# Changing a minibinder against a CoA-binding domain-containing protein

The starting design was a 64-residue minibinder that laid its first and third helices against a CoA-binding domain-containing protein from Bacteroidota. All structures and binding outcomes described here were predicted by computation, and none was measured in an assay.

Target sequence, possibly a single domain of the protein: MNWTTLVIGASPNPARYSYLAVMQLQKHGYPVIALGQHEGTIGNIRIQTSWPEHIAVHTVSLYLHPRHQHLYRDKLLQLHPVRVIFNPGTENPELEAVLQQAGISVIEACTLVLLSTHQFETAGLNNK

Starting binder: DDDEDIAFYKFVLRSFIKQGKSEEDLKKLAKLFDETMAEAKAAGMNLLERHEAFLDAIGEVFYQ

Structure prediction before any mutation:
């Protein structure tokens, strides 16, 4: 199973939860792509500022305030991940409905909690 | 530091509430946070290390 996870809103600032999420995804053995507004690094993971092209992504973990998410609607639909996780504070009913209608699993959950409680491979993923 | 730890606890707590965790579980989470942060600070852990310690403790208590 390809569990490649795209973290949107990645930051090189260790005080940001997206920084910790990238670190924890890698610690749990999941390939991670970090997308943010500023180039930098998180451990050995480079933060890229350009949308990832020509790569399959299983899960998107959002660390963007809803007011910034409109930039990603069409890109998310085209990427068509299996799941999008809206971390606390990122909930966006309009975008969530659009993604659900396109057949993408949408959950409102803390990625860090899912990882620590071993729910990352099951949350919102009940149709095999 | 204390403010940042409390903010992280609240971030995790919102997830527990969203998942429908019981009042007993929410009380356990609060107690676990207090204990973990006290131990982590005594051990000289930085912000990232303390938050990782809290996540590890959550896995031990709530994942069987």
């Amino acid at each position: 199973m390809n569990w490649t996870t795209l973290v949107i809103g990645a930051s090189p600032n260790p005080a940001r939860y997206s920084y910790l999420a990238v670190m924890q995804l890698q610690k749990h053995g999941y390939p991670v792509i970090a997308l943010g507004q500023h180039e930098g690094t998180i451990g050995n993971i480079r933060i890229q500022t350009s949308w990832p092209e020509h790569i399959a992504v299983h899960t998107v973990s959002l660390y963007l305030h809803p007011r910034h998410q409109h930039l990603y609607r069409d890109k998310l639909l085209q990427l068509h991940p299996v799941r999008v996780i809206f971390n606390p504070g990122t909930e966006n009913p309009e975008l969530e409905a659009v993604l659900q209608q396109a057949g993408i699993s949408v959950i409102e959950a803390c990625t860090l909690v899912l990882l620590s409680t071993h729910q990352f491979e099951t949350a919102g993923l009940n149709n095999k | 530091d204390d403010d940042e730890d409390i903010a992280f606890y609240k971030f995790v707590l919102r997830s527990f509430i969203k998942q429908g965790k019981s009042e007993e579980d929410l009380k356990k989470l609060a107690k676990l946070f207090d204990e973990t942060m006290a131990e982590a600070k005594a051990a000289g852990m930085n912000l990232l290390e303390r938050h990782e310690a809290f996540l590890d403790a959550i896995g031990e208590v709530f994942y069987q």

On binder helix 1, Phe8 rested against target Tyr17, Leu20 and Leu112, and Phe11 against target Tyr17, Pro88 and Cys110. Binder Val12 and Phe16 covered target Val113, while binder Arg14 and Lys18 formed salt bridges with target Glu91 and Glu108, respectively. On helix 3, binder Leu55 lay among target Leu20, Gln24, Leu112 and Ser116. Each mutant was made from the template, meaning the best design up to that point.

## F8D+F16W+Y63A

The mutant F8D+F16W+Y63A was far less likely to bind, by the model. It could not be placed reliably, so its contacts were unknown. Aspartate put a charge where binder Phe8 had met a largely nonpolar patch, a plausible penalty, but the larger ring at position 16 or the loss of the ring at 63 may also have mattered.

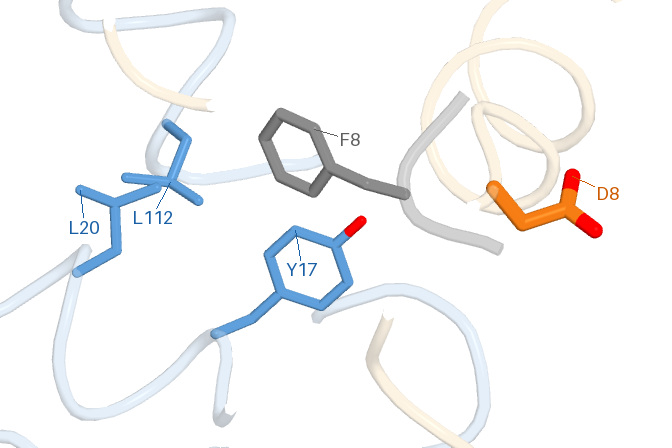
F8D beside target Tyr17, Leu20 and Leu112, with the old side chain gray, the new one orange and target residues blue. Here and below, any dashes link polar atoms that lie close in one sampled model; some don't hold up in repeat predictions, and the text doesn't count them.

## F8L

By the model, F8L alone made binding much less likely. Leucine still touched target Tyr17 and Leu20, but lost Leu112 and the backbone hydrogen bond to Tyr17. Despite small gains elsewhere, binder Ser15 also let go of target Cys110. Hydrophobic character alone was apparently insufficient, and the broad phenyl ring probably helped to seat the whole helix.

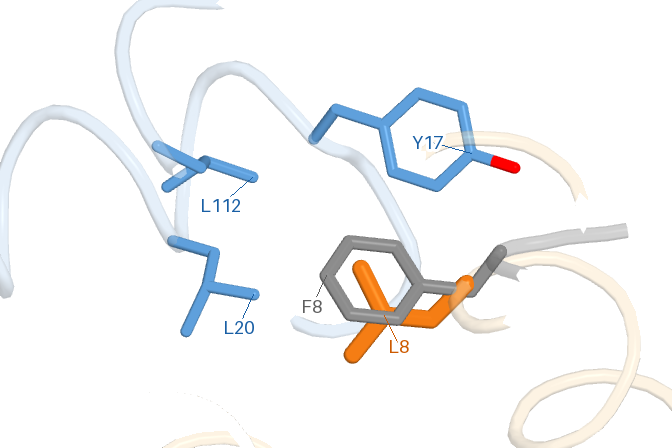
F8L with target Tyr17, Leu20 and Leu112.

## A7L

A7L left the predicted likelihood of binding about the same and was not kept. Binder Ala7 had hydrogen-bonded to target Tyr17 through its backbone, whereas leucine only grazed that residue. Neither the bond nor the added bulk seemed to count for much.

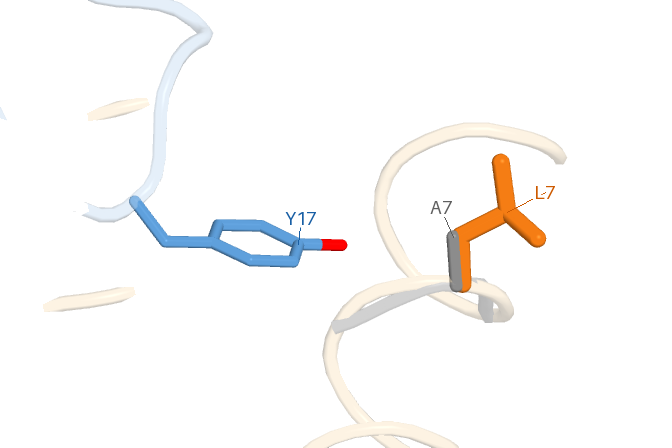
A7L next to target Tyr17.

## L48W+H51I+D56E

With L48W+H51I+D56E, the model judged binding far less likely and found no dependable placement. In the template, binder Leu48 had touched target Tyr19 and Leu20, binder His51 had skimmed that same leucine, and binder Asp56 had paired with target Lys27. Tryptophan may have been too bulky, but the three changes could not be separated.

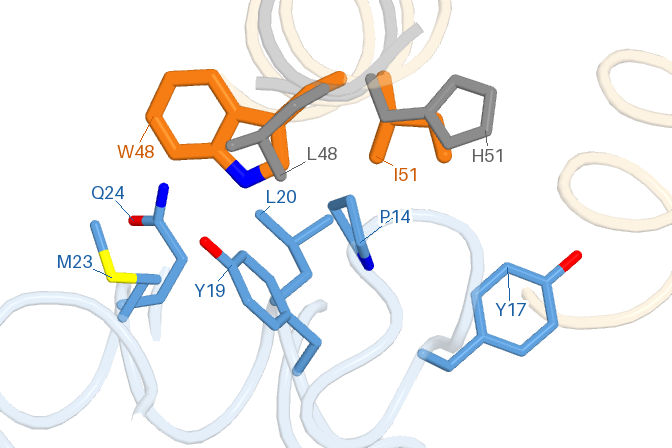
L48W and H51I near target Pro14, Tyr17, Tyr19, Leu20, Met23 and Gln24.

## F11R+R14K+G59A

F11R+R14K+G59A was much less likely to bind, by the model, and its position on the target was uncertain. Arginine replaced a ring that had lain against target Tyr17, Pro88 and Cys110, a surface that probably accommodated charge poorly. The shorter lysine at 14, or the added methyl group at 59 near target Ser116, could have contributed.

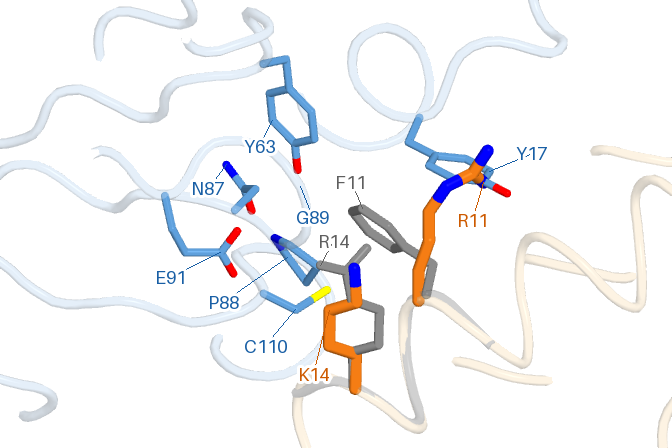
F11R and R14K, laid onto the earlier design's pose, near target Tyr17, Pro88, Glu91 and Cys110.

## F11Y+S15F+L55F

The modelled chance of binding fell sharply with F11Y+S15F+L55F. Binder Tyr11 kept the old ring's partners. Binder Phe15 spread over target Ala109, Cys110, Val113 and Leu114, but lacked serine's hydrogen bond to the Cys110 backbone. Binder Phe55 exchanged target Leu20 and Gln24 for Val113, and binder Phe8 lost target Leu112. The added bulk may have disturbed the central packing.

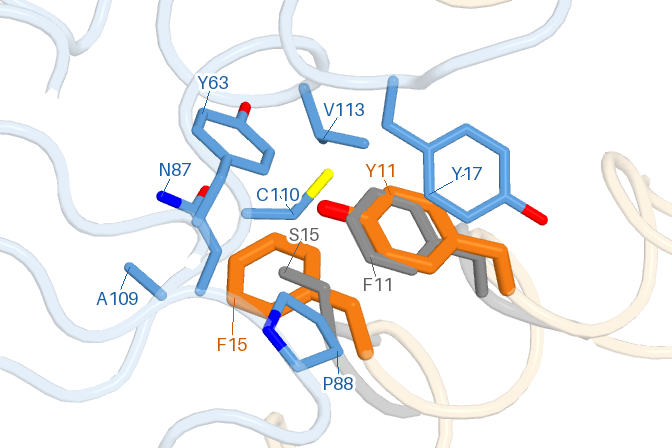
F11Y and S15F with target Tyr17, Pro88, Ala109, Cys110 and Val113.

## L48P+L55I

L48P+L55I gave a mutant that the model found far less likely to bind. Binder Pro48 touched target Pro14 in place of Tyr19 and Leu20, and binder Ile55 retained only target Leu112. A new salt bridge from binder Glu52 to target Lys27 did not compensate. Proline restricts the backbone and isoleucine branches close to it, so either could have spoiled the fit of helix 3.

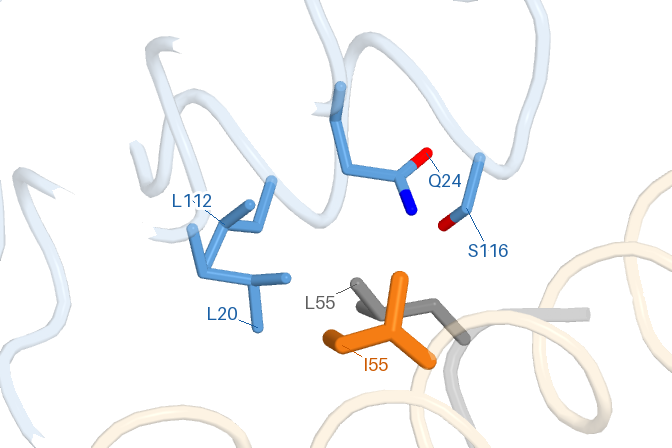
L55I among target Leu20, Gln24, Leu112 and Ser116.

## S15E+L55I

For S15E+L55I, binding was much less likely, by the model. Binder Glu15 preserved the hydrogen bond to the target Cys110 backbone, and some contacts formed elsewhere, but binder Ile55 lost target Leu20 and Ser116. Both isoleucine mutants had shed these partners, suggesting that leucine's shape fitted better, although L55I was never tested alone.

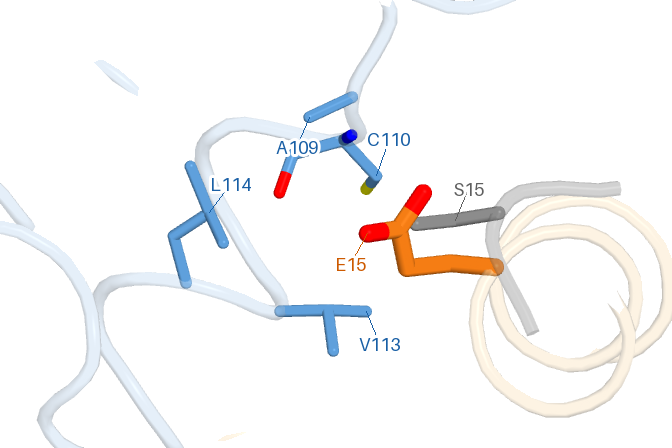
S15E beside target Ala109, Cys110, Val113 and Leu114.

## G59D

The single change G59D greatly lowered the predicted likelihood of binding. Binder Gly59 had scarcely reached target Ser116. Aspartate made a backbone hydrogen bond there and also bonded to target His28 and His118, while binder Ala7 lost its bond to target Tyr17. The contacts, mostly gains, did not explain the result. The starting design remained the template.

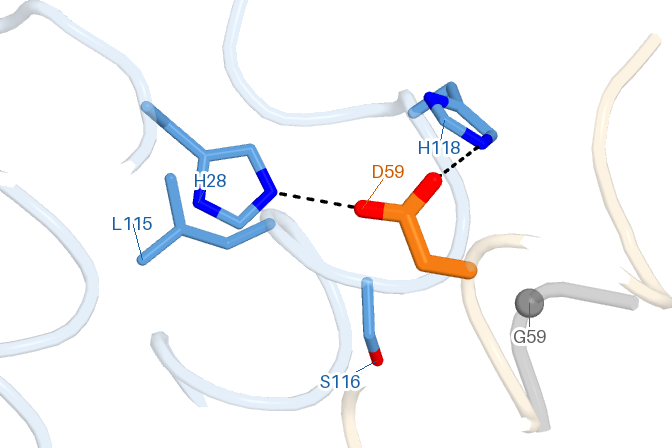
G59D with target His28, Leu115, Ser116 and His118.

## Q19L

Q19L was more likely to bind, by the model, and became the template. Binder Gln19, on helix 1, had only brushed target Val113, Leu114 and Gln119, whereas leucine settled against Leu114. Pairing two nonpolar side chains probably extended the hydrophobic interface, outweighing the loss of the backbone bond from binder Ala7 to target Tyr17.

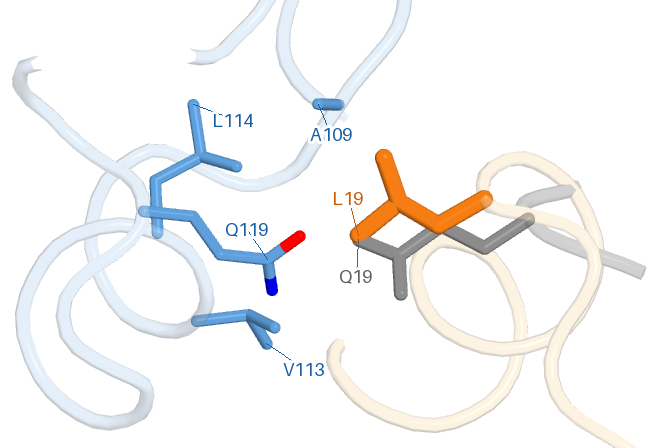
Q19L near target Ala109, Val113, Leu114 and Gln119.

## F11Y+Y63G

Adding F11Y+Y63G raised the modelled chance of binding, and both changes were carried forward. Binder Tyr11 held the same partners as phenylalanine, target Tyr17, Pro88 and Cys110. Binder Gly63 largely gave up contact with target His118, and binder Arg14 regained its salt bridge to target Glu91. The ring at 63 was evidently dispensable here, but neither change could be credited alone.

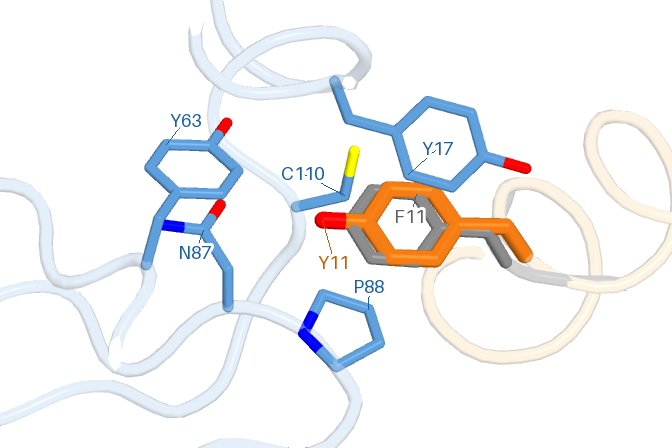
F11Y with target Tyr17, Tyr63, Asn87, Pro88 and Cys110.

## F8I+F16Y

The model rated F8I+F16Y far less likely to bind. Binder Tyr16 still touched target Val113, but binder Ile8 lost target Leu20, Leu112 and the backbone bond to Tyr17. Farther along the helix, binder Ser15 and Leu19 parted from target Cys110 and Leu114. The resemblance to F8L pointed to the missing ring as the likelier cause.

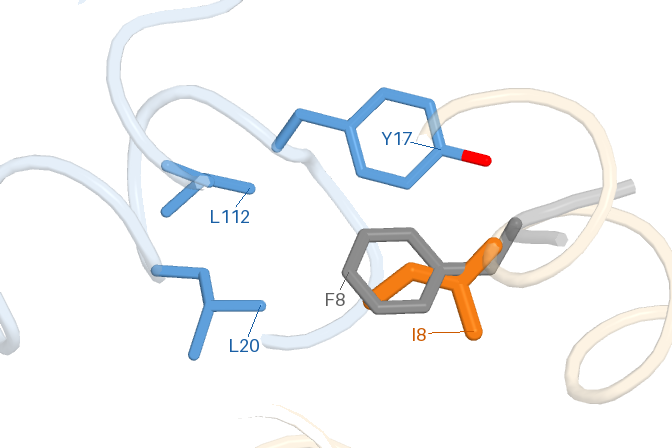
F8I beside target Tyr17, Leu20 and Leu112.

## Y11H+S15F+L19R

Y11H+S15F+L19R was about as likely to bind as the template, by the model, and was set aside. Binder His11 kept target Tyr17 and Pro88 but not Cys110. Binder Phe15 traded a hydrogen bond for contact with target Ala109, and binder Arg19 left target Leu114 to bond with the Glu108 backbone. Gains and losses may have balanced. Phe15 was tolerable in this setting, so it need not have caused the fall with F11Y+S15F+L55F.

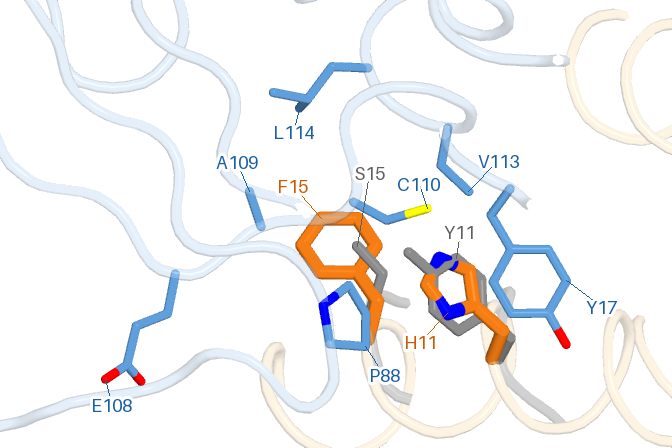
S15F and Y11H near target Tyr17, Pro88, Ala109, Cys110 and Val113.

## L19V+K21I

Predicted binding hardly shifted with L19V+K21I, and the template stood. Neither binder Val19 nor Ile21, in the adjoining loop, made lasting contact with the target. Binder Ser15 lost its hydrogen bond, while binder Lys18 gained packing against target Glu108. Given the earlier benefit of Leu19, the contacts did not readily explain why its removal cost so little.

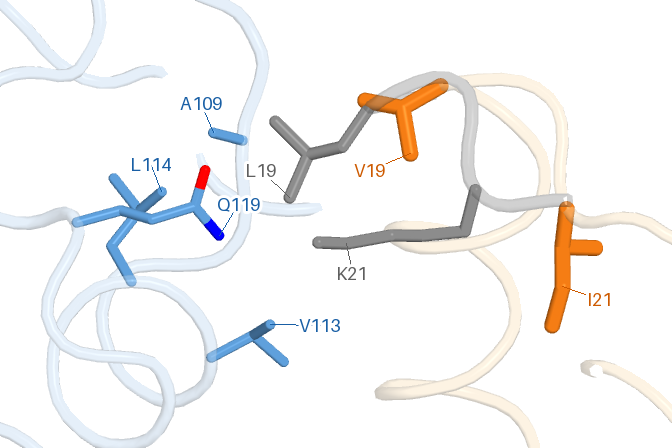
L19V and K21I with target Ala109, Val113, Leu114 and Gln119.

## V12D+R14M+K21N

V12D+R14M+K21N made binding far less likely, by the model. Binder Asp12 stayed against target Val113, setting a carboxylate on a nonpolar side chain. Binder Met14 could not pair with target Glu91 and hardly reached Pro88, and binder Asn21 had no stable partner. Either the misplaced charge or the lost salt bridge could have been costly.

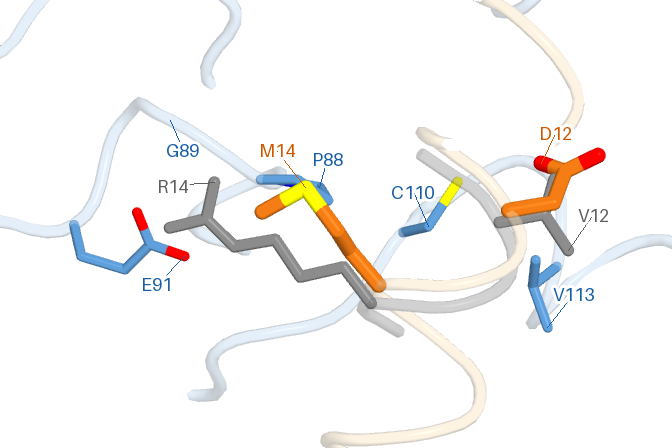
R14M and V12D near target Pro88, Gly89, Glu91, Cys110 and Val113.

## K21Y+G59E+F62I

With K21Y+G59E+F62I, the design was more likely to bind, by the model, and all three changes entered the template. Binder Tyr21 hydrogen-bonded to target Gln119. Binder Glu59 lay against target His28, Ser116 and His118 and bonded to both histidines, while binder Ile62 made no persistent contact. Aspartate at 59 had reached the same histidines and fared badly, so those bonds alone could not account for the gain. Glutamate's extra methylene may have allowed an easier fit, or the other changes may have been responsible.

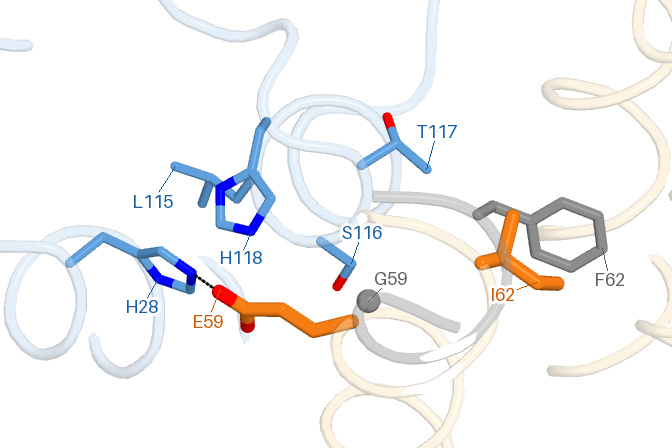
G59E and F62I beside target His28, Leu115, Ser116, Thr117 and His118.

## D2N+Y11H+Y21R

The model found D2N+Y11H+Y21R about equally likely to bind, and it was not adopted. Binder position 2 had no regular target contact before or after. Binder His11 retained tyrosine's partners, and binder Arg21 kept the bond to target Gln119 while also touching Thr117. Another ring and another hydrogen-bond donor appeared to do the same jobs.

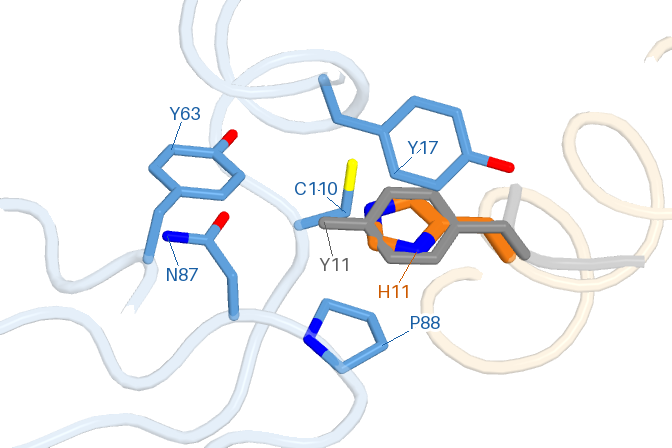
Y11H with target Tyr17, Tyr63, Asn87, Pro88 and Cys110.

## The final design and what the target wants

The best design carried F11Y+Q19L+K21Y+G59E+F62I+Y63G. By the model, it was far more likely to bind than the starting design, and its interface was predicted with confidence.

Final binder: DDDEDIAFYKYVLRSFIKLGYSEEDLKKLAKLFDETMAEAKAAGMNLLERHEAFLDAIEEVIGQ

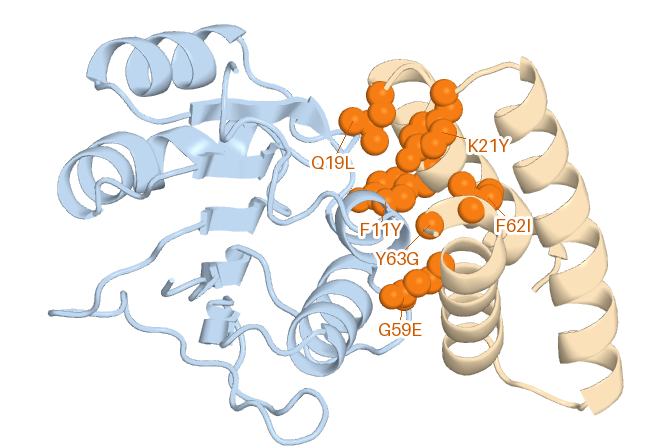
The whole final complex, with the target pale blue, the binder pale orange and side chains that differ from the start as orange spheres.

The predictions favored a nonpolar center, with binder Phe8 against target Tyr17, Leu20 and Leu112, and binder Leu55 sharing those two leucines. They favored a ring at binder position 11 beside target Tyr17 and Pro88, with tyrosine in the best design and histidine tolerated. Binder Val12 and Phe16 covered target Val113, and binder Leu19 was a helpful, though replaceable, partner for target Leu114.

Around this center, the favored design used polar side chains: binder Arg14 and Lys18 for target Glu91 and Glu108, binder Asp56 for target Lys27, a hydrogen-bond donor at 21 for target Gln119, and glutamate at 59 for target His28 and His118.

The predictions argued most directly against leucine at binder position 8 and aspartate at 59, each tested alone. Combined changes also cautioned against charge at 8, 11 or 12, isoleucine at 8, and replacing binder Arg14, Leu48 or Leu55. Extra contacts by themselves were no assurance of better predicted binding.